Q: What is the target, and where does the binder sit on it?

A: It is a carrier domain-containing protein from Nocardioides. The binder, a nanobody, is modelled against a site made of helix, strand and neighbouring loops.

Q: The target sequence is: MESLVDVMRVVVEPAVRAVLTDRELTSMHLTRDQLGGYSLSLVAVGETFQDWVVQDGVPHLTLADWRERLRSNLVDFVAESGFGWGQDREHGPLG

The starting nanobody is: EVQLVESGGGVVQPGGSLRLSCAASGFTRFSGEMYWYRQAAGIERELIASITFRGWTFYVDSVKGRFTISRDNSENTMYLQMNSLRAEDTGLYYCAKRERGNRLPSISGLSGFAVWGQGTLVTVSS

Predicted starting complex, target first:
Amino acid sequence: MESLVDVMRVVVEPAVRAVLTDRELTSMHLTRDQLGGYSLSLVAVGETFQDWVVQDGVPHLTLADWRERLRSNLVDFVAESGFGWGQDREHGPLG
Amino acid sequence: EVQLVESGGGVVQPGGSLRLSCAASGFTRFSGEMYWYRQAAGIERELIASITFRGWTFYVDSVKGRFTISRDNSENTMYLQMNSLRAEDTGLYYCAKRERGNRLPSISGLSGFAVWGQGTLVTVSS
């Protein structure tokens, strides 16, 4: 199982920073679950997002694969949020 | 109301191919991650493939290289191309779509937060 530090540094921080600005991000929490994986919970401008980010028992995705999956889901989250409605942040927060 | 309808299941010989479709209707938006699950008799549903709205894909090892998930967002439809089918691929195939809620999808099975179809039966037998 990857360490919490590696998951945060390689998966979570790059994906979140690719989509959300520091001003939009209110809180972020990475939790190790009892099944040996990690789950992300964050709040951006009053809206909550949750996703799995690395999971035991799933065929080996690389950390880069998990990062890209998370980034893809964050782009969708912003496009459907009140603060980012209709924005396409595939290429960063100024999309 | 919102619905997912699977189709394309049938009876095939080992080594054969099938293409499953999952048509979505009644949604105000088609965005969000979509999934294929399968359920063999007496076993819990298992995730086999997923695809994000942007097209990023994931497969479990048992189907990787044989199955291809895709989606056509303009037609509100997801597909599963299944090649080199084996007897152990026999089962009921469900599509599912992530809801807007905060609940994480379970890798071992989904409960309570995804829209599900009724399933389409795939039988691989000689």
């Amino acid at each position: 199982m990857e360490s919490l530090v590696d998951v945060m540094r390689v998966v979570v921080e790059p994906a979140v920073r690719a989509v959300l600005t520091d001003r939009e991000l209110t809180s972020m929490h990475l939790t190790r679950d009892q099944l040996g994986g990690y789950s992300l919970s964050l709040v951006a401008v009053g809206e909550t997002f949750q996703d799995w980010v690395v999971q035991d028992g799933v065929p080996h995705l690389t950390l880069a694969d998990w990062r890209e999956r998370l980034r893809s889901n964050l782009v969708d989250f912003v496009a459907e949020s009140g603060f980012g409605w209709g924005q396409d942040r595939e290429h960063g927060p100024l999309g | 109301e919102v619905q997912l309808v699977e189709s394309g299941g049938g009876v095939v010989q080992p080594g054969g191919s099938l293409r499953l479709s999952c048509a979505a209707s009644g949604f105000t938006r088609f965005s969000g991650e979509m999934y294929w699950y399968r359920q063999a008799a007496g076993i819990e549903r298992e995730l086999i493939a997923s695809i994000t709205f942007r097209g990023w894909t994931f497969y479990v090892d048992s189907v990787k290289g044989r199955f291809t998930i895709s989606r056509d967002n303009s037609e509100n439809t997801m597909y599963l191309q299944m090649n080199s089918l084996r007897a152990e691929d026999t089962g009921l195939y469900y599509c599912a779509k992530r809801e807007r809620g905060n609940r994480l999808p379970s890798i071992s099975g989904l409960s309570g937060f995804a829209v599900w179809g009724q399933g389409t039966l795939v039988t691989v037998s000689s």

How should I read the results?

A: Structures and binding effects alike are model predictions, so experiments might show otherwise. Residues are numbered sequentially along each chain, not by an antibody scheme, and all edits are in the binder.

Q: Glu33 in CDR1 forms a salt bridge with target Arg69 but lies near the like-charged target Asp51. What happens to binding with E33L?

A: It is predicted to weaken, and the candidate cannot be placed reliably on the target. Losing the salt bridge probably costs more than relieving the repulsion gains.

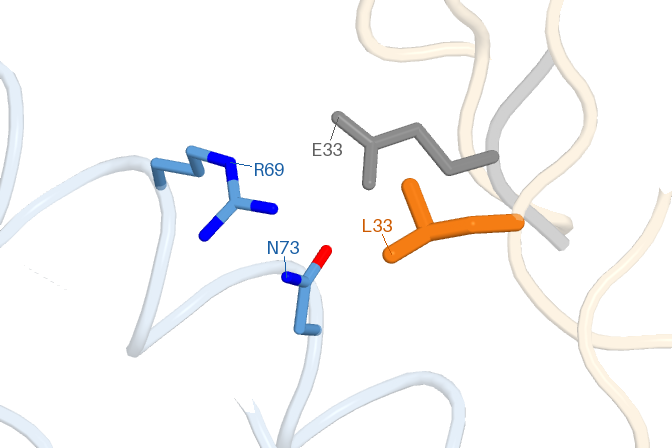
E33L near target Arg69 and Asn73, with the old side chain gray, the new one orange and target residues blue. Each close-up shows one of several predicted models, with close polar atoms joined by dashes; a bond that most other predictions lack is treated as absent in the text.

Q: Arg29 in CDR1 has no consistent partner on the target. Is R29K likely to hurt the interaction?

A: No, the predicted interaction stays about the same. Lysine keeps the charge and also finds no lasting partner, so the start remains the working design.

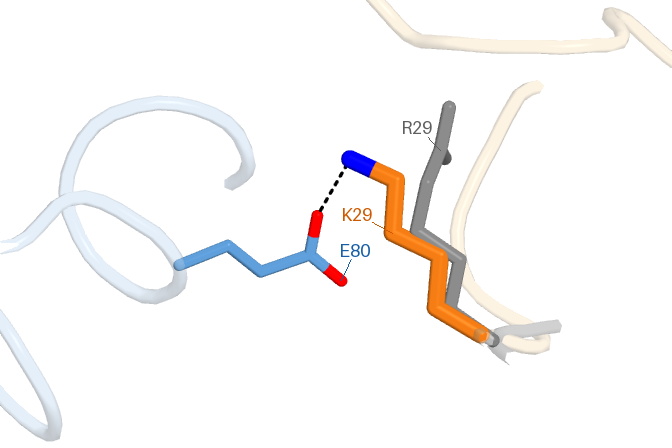
R29K near target Glu80, with the old binder laid onto the new pose.

Q: Back at binder Glu33, paired with target Arg69 and close to Asp51, is E33Y deleterious?

A: Yes, it is predicted to be, and no dependable binding arrangement emerges. With leucine and tyrosine both faring worse, the negative charge seems to matter. Glu33 stays.

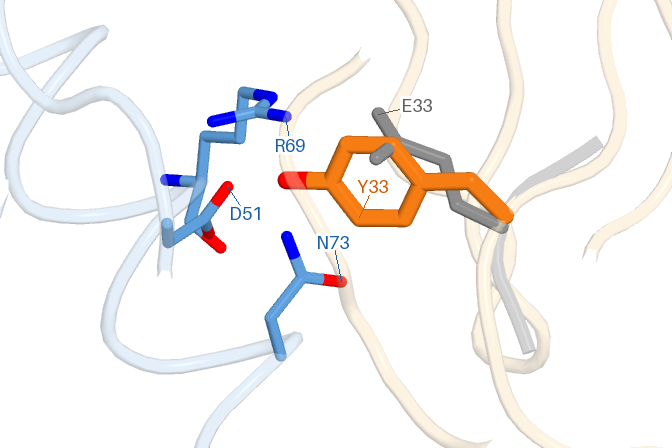
E33Y laid onto the earlier design's pose, with target Asp51, Arg69 and Asn73.

Q: Consider R54Y in CDR2, where the arginine makes salt bridges to target Asp88 and Glu90. Does it raise, lower or preserve binding?

A: It preserves predicted binding. Tyrosine rests against target Val75 and Asp76, and the backbone of binder Gly32 gains a hydrogen bond to that aspartate. These contacts may offset the lost bridges, but the edit is not kept.

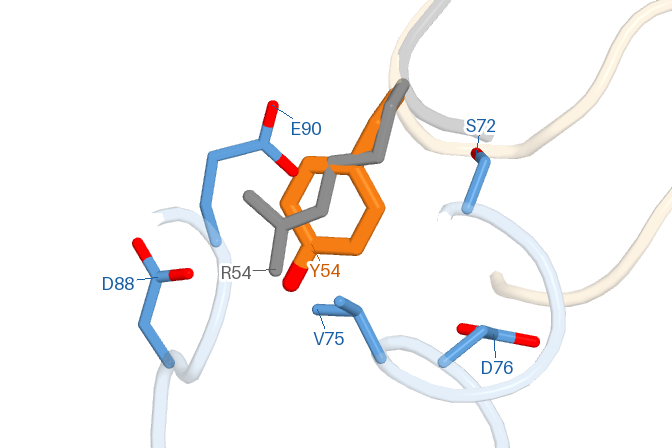
R54Y with target Ser72, Val75, Asp76, Asp88 and Glu90.

Q: Asn102 in CDR3 only grazes target Thr48 and Gln50. Is N102K worth synthesizing for tighter binding?

A: Probably not; computed binding looks unchanged. Lysine brushes target Gln50 and the nanobody shifts, bringing binder Arg29, Arg100 and Ile107 into contact with target Glu80, Glu47 and Trp66, respectively. Why these additions bring no gain is unclear. Asn102 stays.

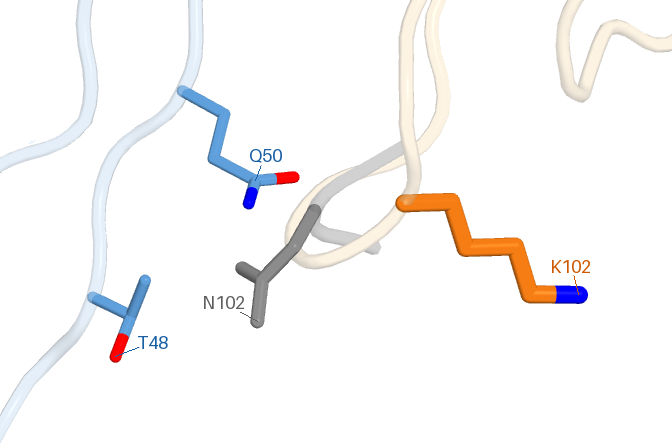
N102K with target Thr48 and Gln50.

Q: Gly32 in CDR1 lightly contacts target Asp76 and Glu80, while Leu104 in CDR3 lies against target Gln50 and Asp51. Do G32D and L104K together strengthen binding?

A: No, predicted binding gets weaker, and the candidate has no reliable placement. An aspartate could be repelled by the nearby target acids, but neither edit can be blamed alone. Both are dropped.

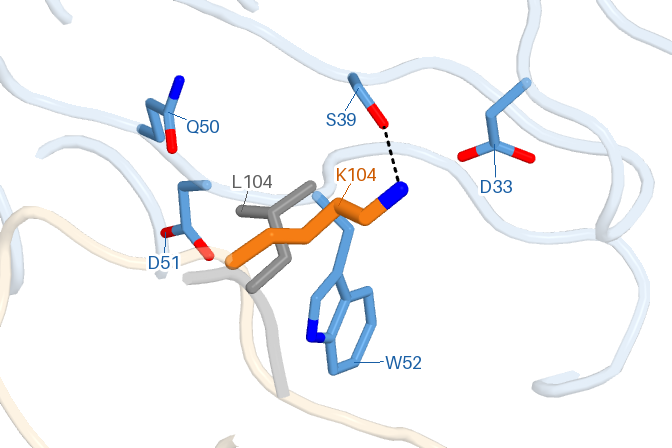
L104K with target Asp33, Ser39, Gln50, Asp51 and Trp52.

Q: What happens if L104Q alone replaces that leucine beside target Gln50 and Asp51?

A: Predicted binding is roughly unchanged. Glutamine only skims target Gln50, but binder Arg98 is no longer close to the like-charged target Arg69. Less repulsion may balance less packing. The working design is unchanged.

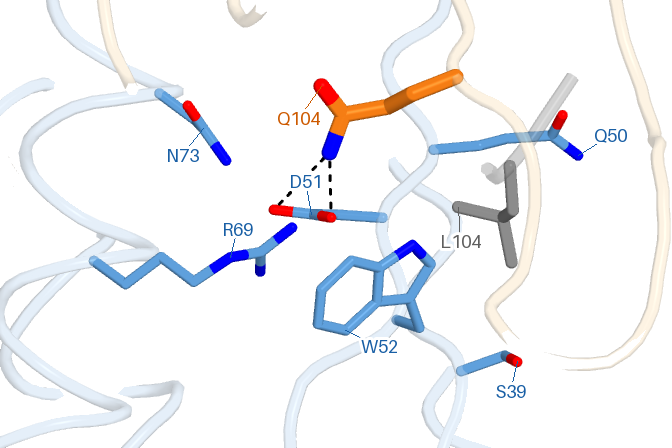
L104Q with target Ser39, Gln50, Asp51, Trp52, Arg69 and Asn73.

Q: Tyr59 in CDR2 makes no sustained target contact. Is Y59F likely to hurt?

A: No, the modelled interaction stays about the same. Phenylalanine grazes target Val58 and Pro59, and binder Arg100 gains a hydrogen bond to the backbone of target Glu80. The hydroxyl seems dispensable, though the edit is not carried forward.

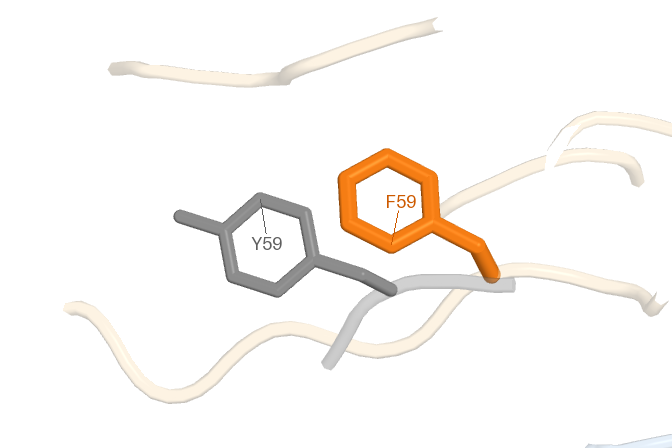
Y59F, with no target residue close enough to be drawn.

Q: Binder Leu104 still rests against target Gln50 and Asp51. Is L104P deleterious?

A: No, it is predicted to be advantageous, and this candidate becomes the working design. Proline sits against target Asp51 and Trp52, with a backbone hydrogen bond to the latter. The nanobody shifts: its Arg29 meets target Trp85, its Phe53 backbone bonds to target Asp76, and its Asp61 bonds to target His60, while its Pro105 loses packing against target Trp52. Proline restricts the backbone, which may hold CDR3 in a shape that suits the target strand.

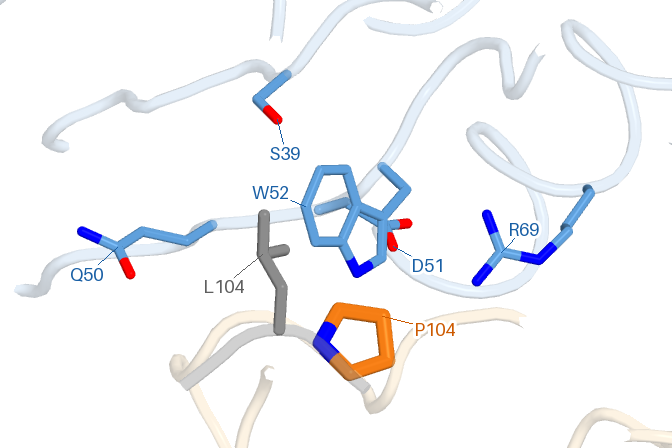
L104P with target Ser39, Gln50, Asp51, Trp52 and Arg69.

Q: Consider R103L in CDR3, where the arginine leans on target Trp52. Does it raise, lower or preserve binding?

A: It raises predicted binding and joins the working design. Leucine lies along target Gln50, Asp51 and Trp52, and its backbone hydrogen-bonds to that glutamine. Backbone bonds from binder Phe53 to target Asp76 and from binder Gly101 to target Gln50 are lost. A compact nonpolar side chain may fit this strand better than a long charged one.

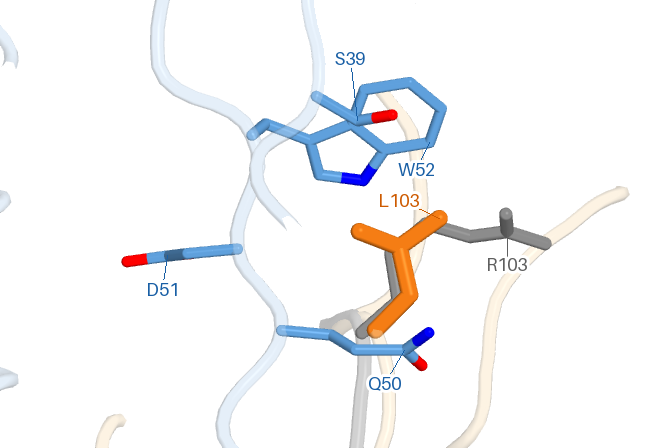
R103L with target Ser39, Gln50, Asp51 and Trp52.

Q: Ser31 in CDR1 hydrogen-bonds to target Glu80. Ile107 in CDR3 contacts target Gln55 and Val58, with a backbone hydrogen bond to the glutamine. Is S31G plus I107L worth synthesizing for tighter binding?

A: Likely so; predicted binding improves, and both edits are carried forward. Gly31 bonds to target Glu80 through its backbone, while Leu107 keeps the isoleucine's contacts and adds target Gly57. Binder Arg29 trades target Trp85 for a bond to the target's Glu80 backbone. Binder Arg100 loses its salt bridge to that glutamate, and binder Ser106 its packing against target Trp52. Glycine's flexibility or leucine's shape could help, but this candidate cannot separate them.

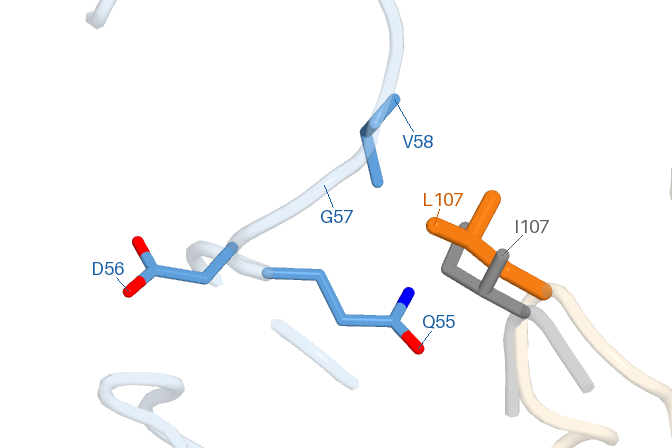
I107L with target Gln55, Asp56, Gly57 and Val58.

Q: The backbone of binder Gly32 now bonds to target Asp76, and Pro105 in CDR3 just brushes target Trp52. Do G32Y and P105Y together strengthen binding?

A: No, predicted binding gets far weaker, so neither is kept. Tyr32 loses the hydrogen bond and only grazes target Asp76, while Tyr105 skims target Trp52 and Gln55. Binder Leu107 gains contact with that tryptophan, but binder Arg29, Phe58 and Arg100 lose interactions with target Glu80, Val58 and Phe77, respectively. Glycine and proline both shape loops, so either replacement could distort the fit.

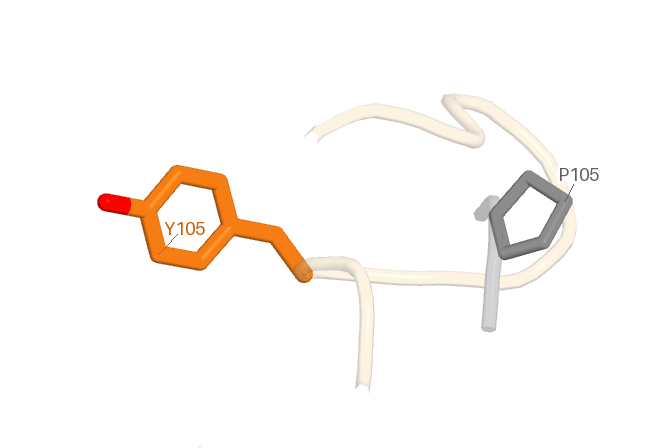
P105Y, with the old binder laid onto the new pose and no target residue close enough to be drawn.

Q: Binder Pro104 nestles against target Asp51 and Trp52, with a backbone bond to the latter. What happens with P104F?

A: Modelled binding gets much weaker. Phenylalanine makes only glancing contact with target Trp52, and the hydrogen bond disappears. Binder Arg98 and Leu107 gain packing along the strand, but binder Phe58, Arg100 and Leu107 lose interactions with target Val58, Phe77 and Gly57, respectively. A bulky ring on a freer backbone probably rearranges the loop. Pro104 stays.

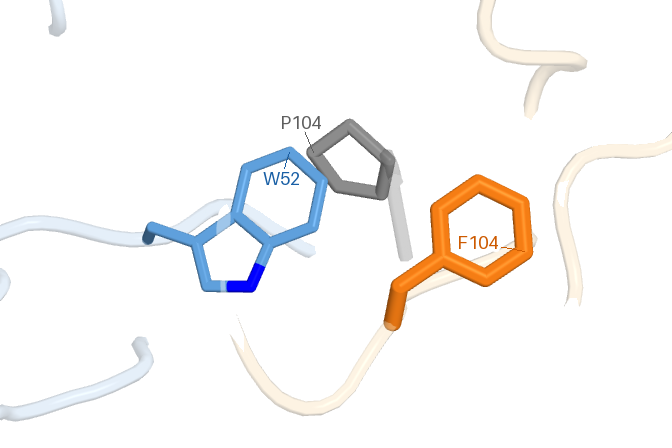
P104F with target Trp52, the old binder laid onto the new pose.

Q: Binder Leu107 touches target Gln55, Gly57 and Val58, and its backbone bonds to the glutamine. Is reverting it with L107I likely to hurt?

A: No, the interaction is expected to stay about the same. Isoleucine keeps the backbone bond and the packing against target Val58. Since either side chain serves, S31G probably supplies most of the earlier paired gain. The working design retains Leu107.

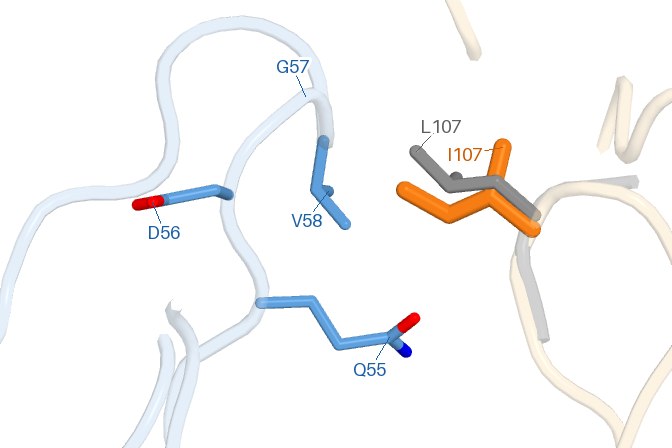
L107I with target Gln55, Asp56, Gly57 and Val58.

Q: Binder Asn102 makes only slight contact with target Gln50. Is N102H deleterious?

A: No, it is predicted to be neutral and is not adopted. Histidine meets target Gln50 just as lightly, although binder Leu103 and Ser106 gain contact with target Ser39 and Trp52, respectively. As with lysine, the side chain seems too peripheral to matter much.

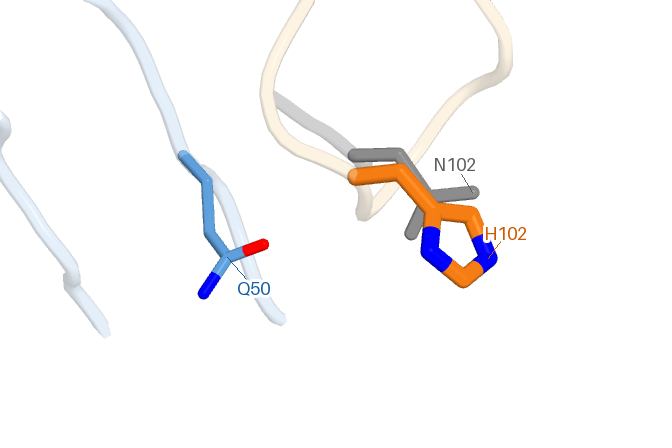
N102H with target Gln50.

Q: Consider P104Y, replacing the proline that contacts target Asp51 and bonds to Trp52. Does it raise, lower or preserve binding?

A: It lowers predicted binding sharply, so proline stays. Tyrosine keeps the packing and backbone bond with target Trp52 but loses Asp51. Binder Glu33 gains a bond to target Asn73, and binder Leu107 trades target Gly57 for Trp52. Binder Arg29 loses its bond to target Glu80, and binder Arg54 its bridge to target Glu90. The backbone bond alone appears insufficient; proline's compact, rigid shape probably matters too.

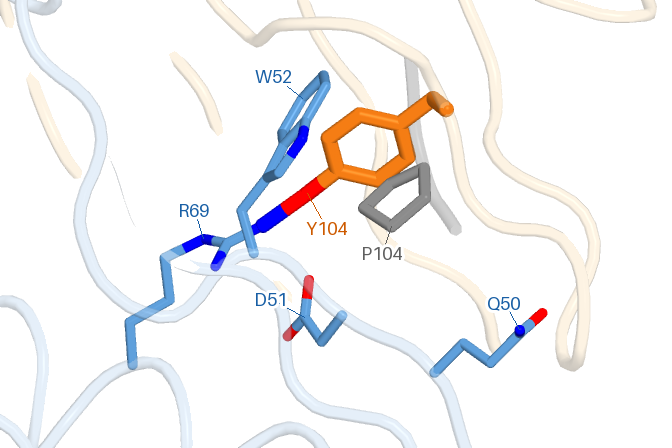
P104Y with target Gln50, Asp51, Trp52 and Arg69.

Q: Which candidate is best overall?

A: The one carrying S31G, R103L, L104P and I107L. It is predicted to bind far better than the start, with moderate confidence in the modelled interface.

Its sequence is: EVQLVESGGGVVQPGGSLRLSCAASGFTRFGGEMYWYRQAAGIERELIASITFRGWTFYVDSVKGRFTISRDNSENTMYLQMNSLRAEDTGLYYCAKRERGNLPPSLSGLSGFAVWGQGTLVTVSS

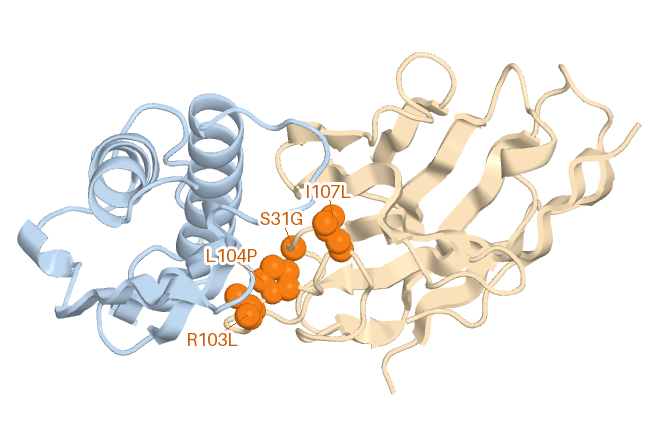
The whole final complex, with the target pale blue, the binder pale orange and side chains that differ from the start as orange spheres.

Q: What does this target want from a binder?

A: The predictions favor a CDR3 that fits closely along target Gln50 to Trp52, with nonpolar leucine at binder position 103 and rigid proline at 104. Either leucine or isoleucine at 107 suits the target loop around Val58. In CDR1, they favor glycines at 31 and 32, whose backbones bond to target Glu80 and Asp76, and glutamate at 33 facing target Arg69.

Binder Trp56 and Phe58 supply aromatic packing around target Leu61, and binder Arg98 and Arg100 pair with target Asp51 and Glu47, though no edit tests these positions. Binder positions 29, 54, 59 and 102 tolerate the replacements tried. The predictions argue against swapping the binder's Glu33 for a hydrophobic residue, putting an aromatic ring at 104, or enlarging Gly32, although that last change is seen only alongside other edits.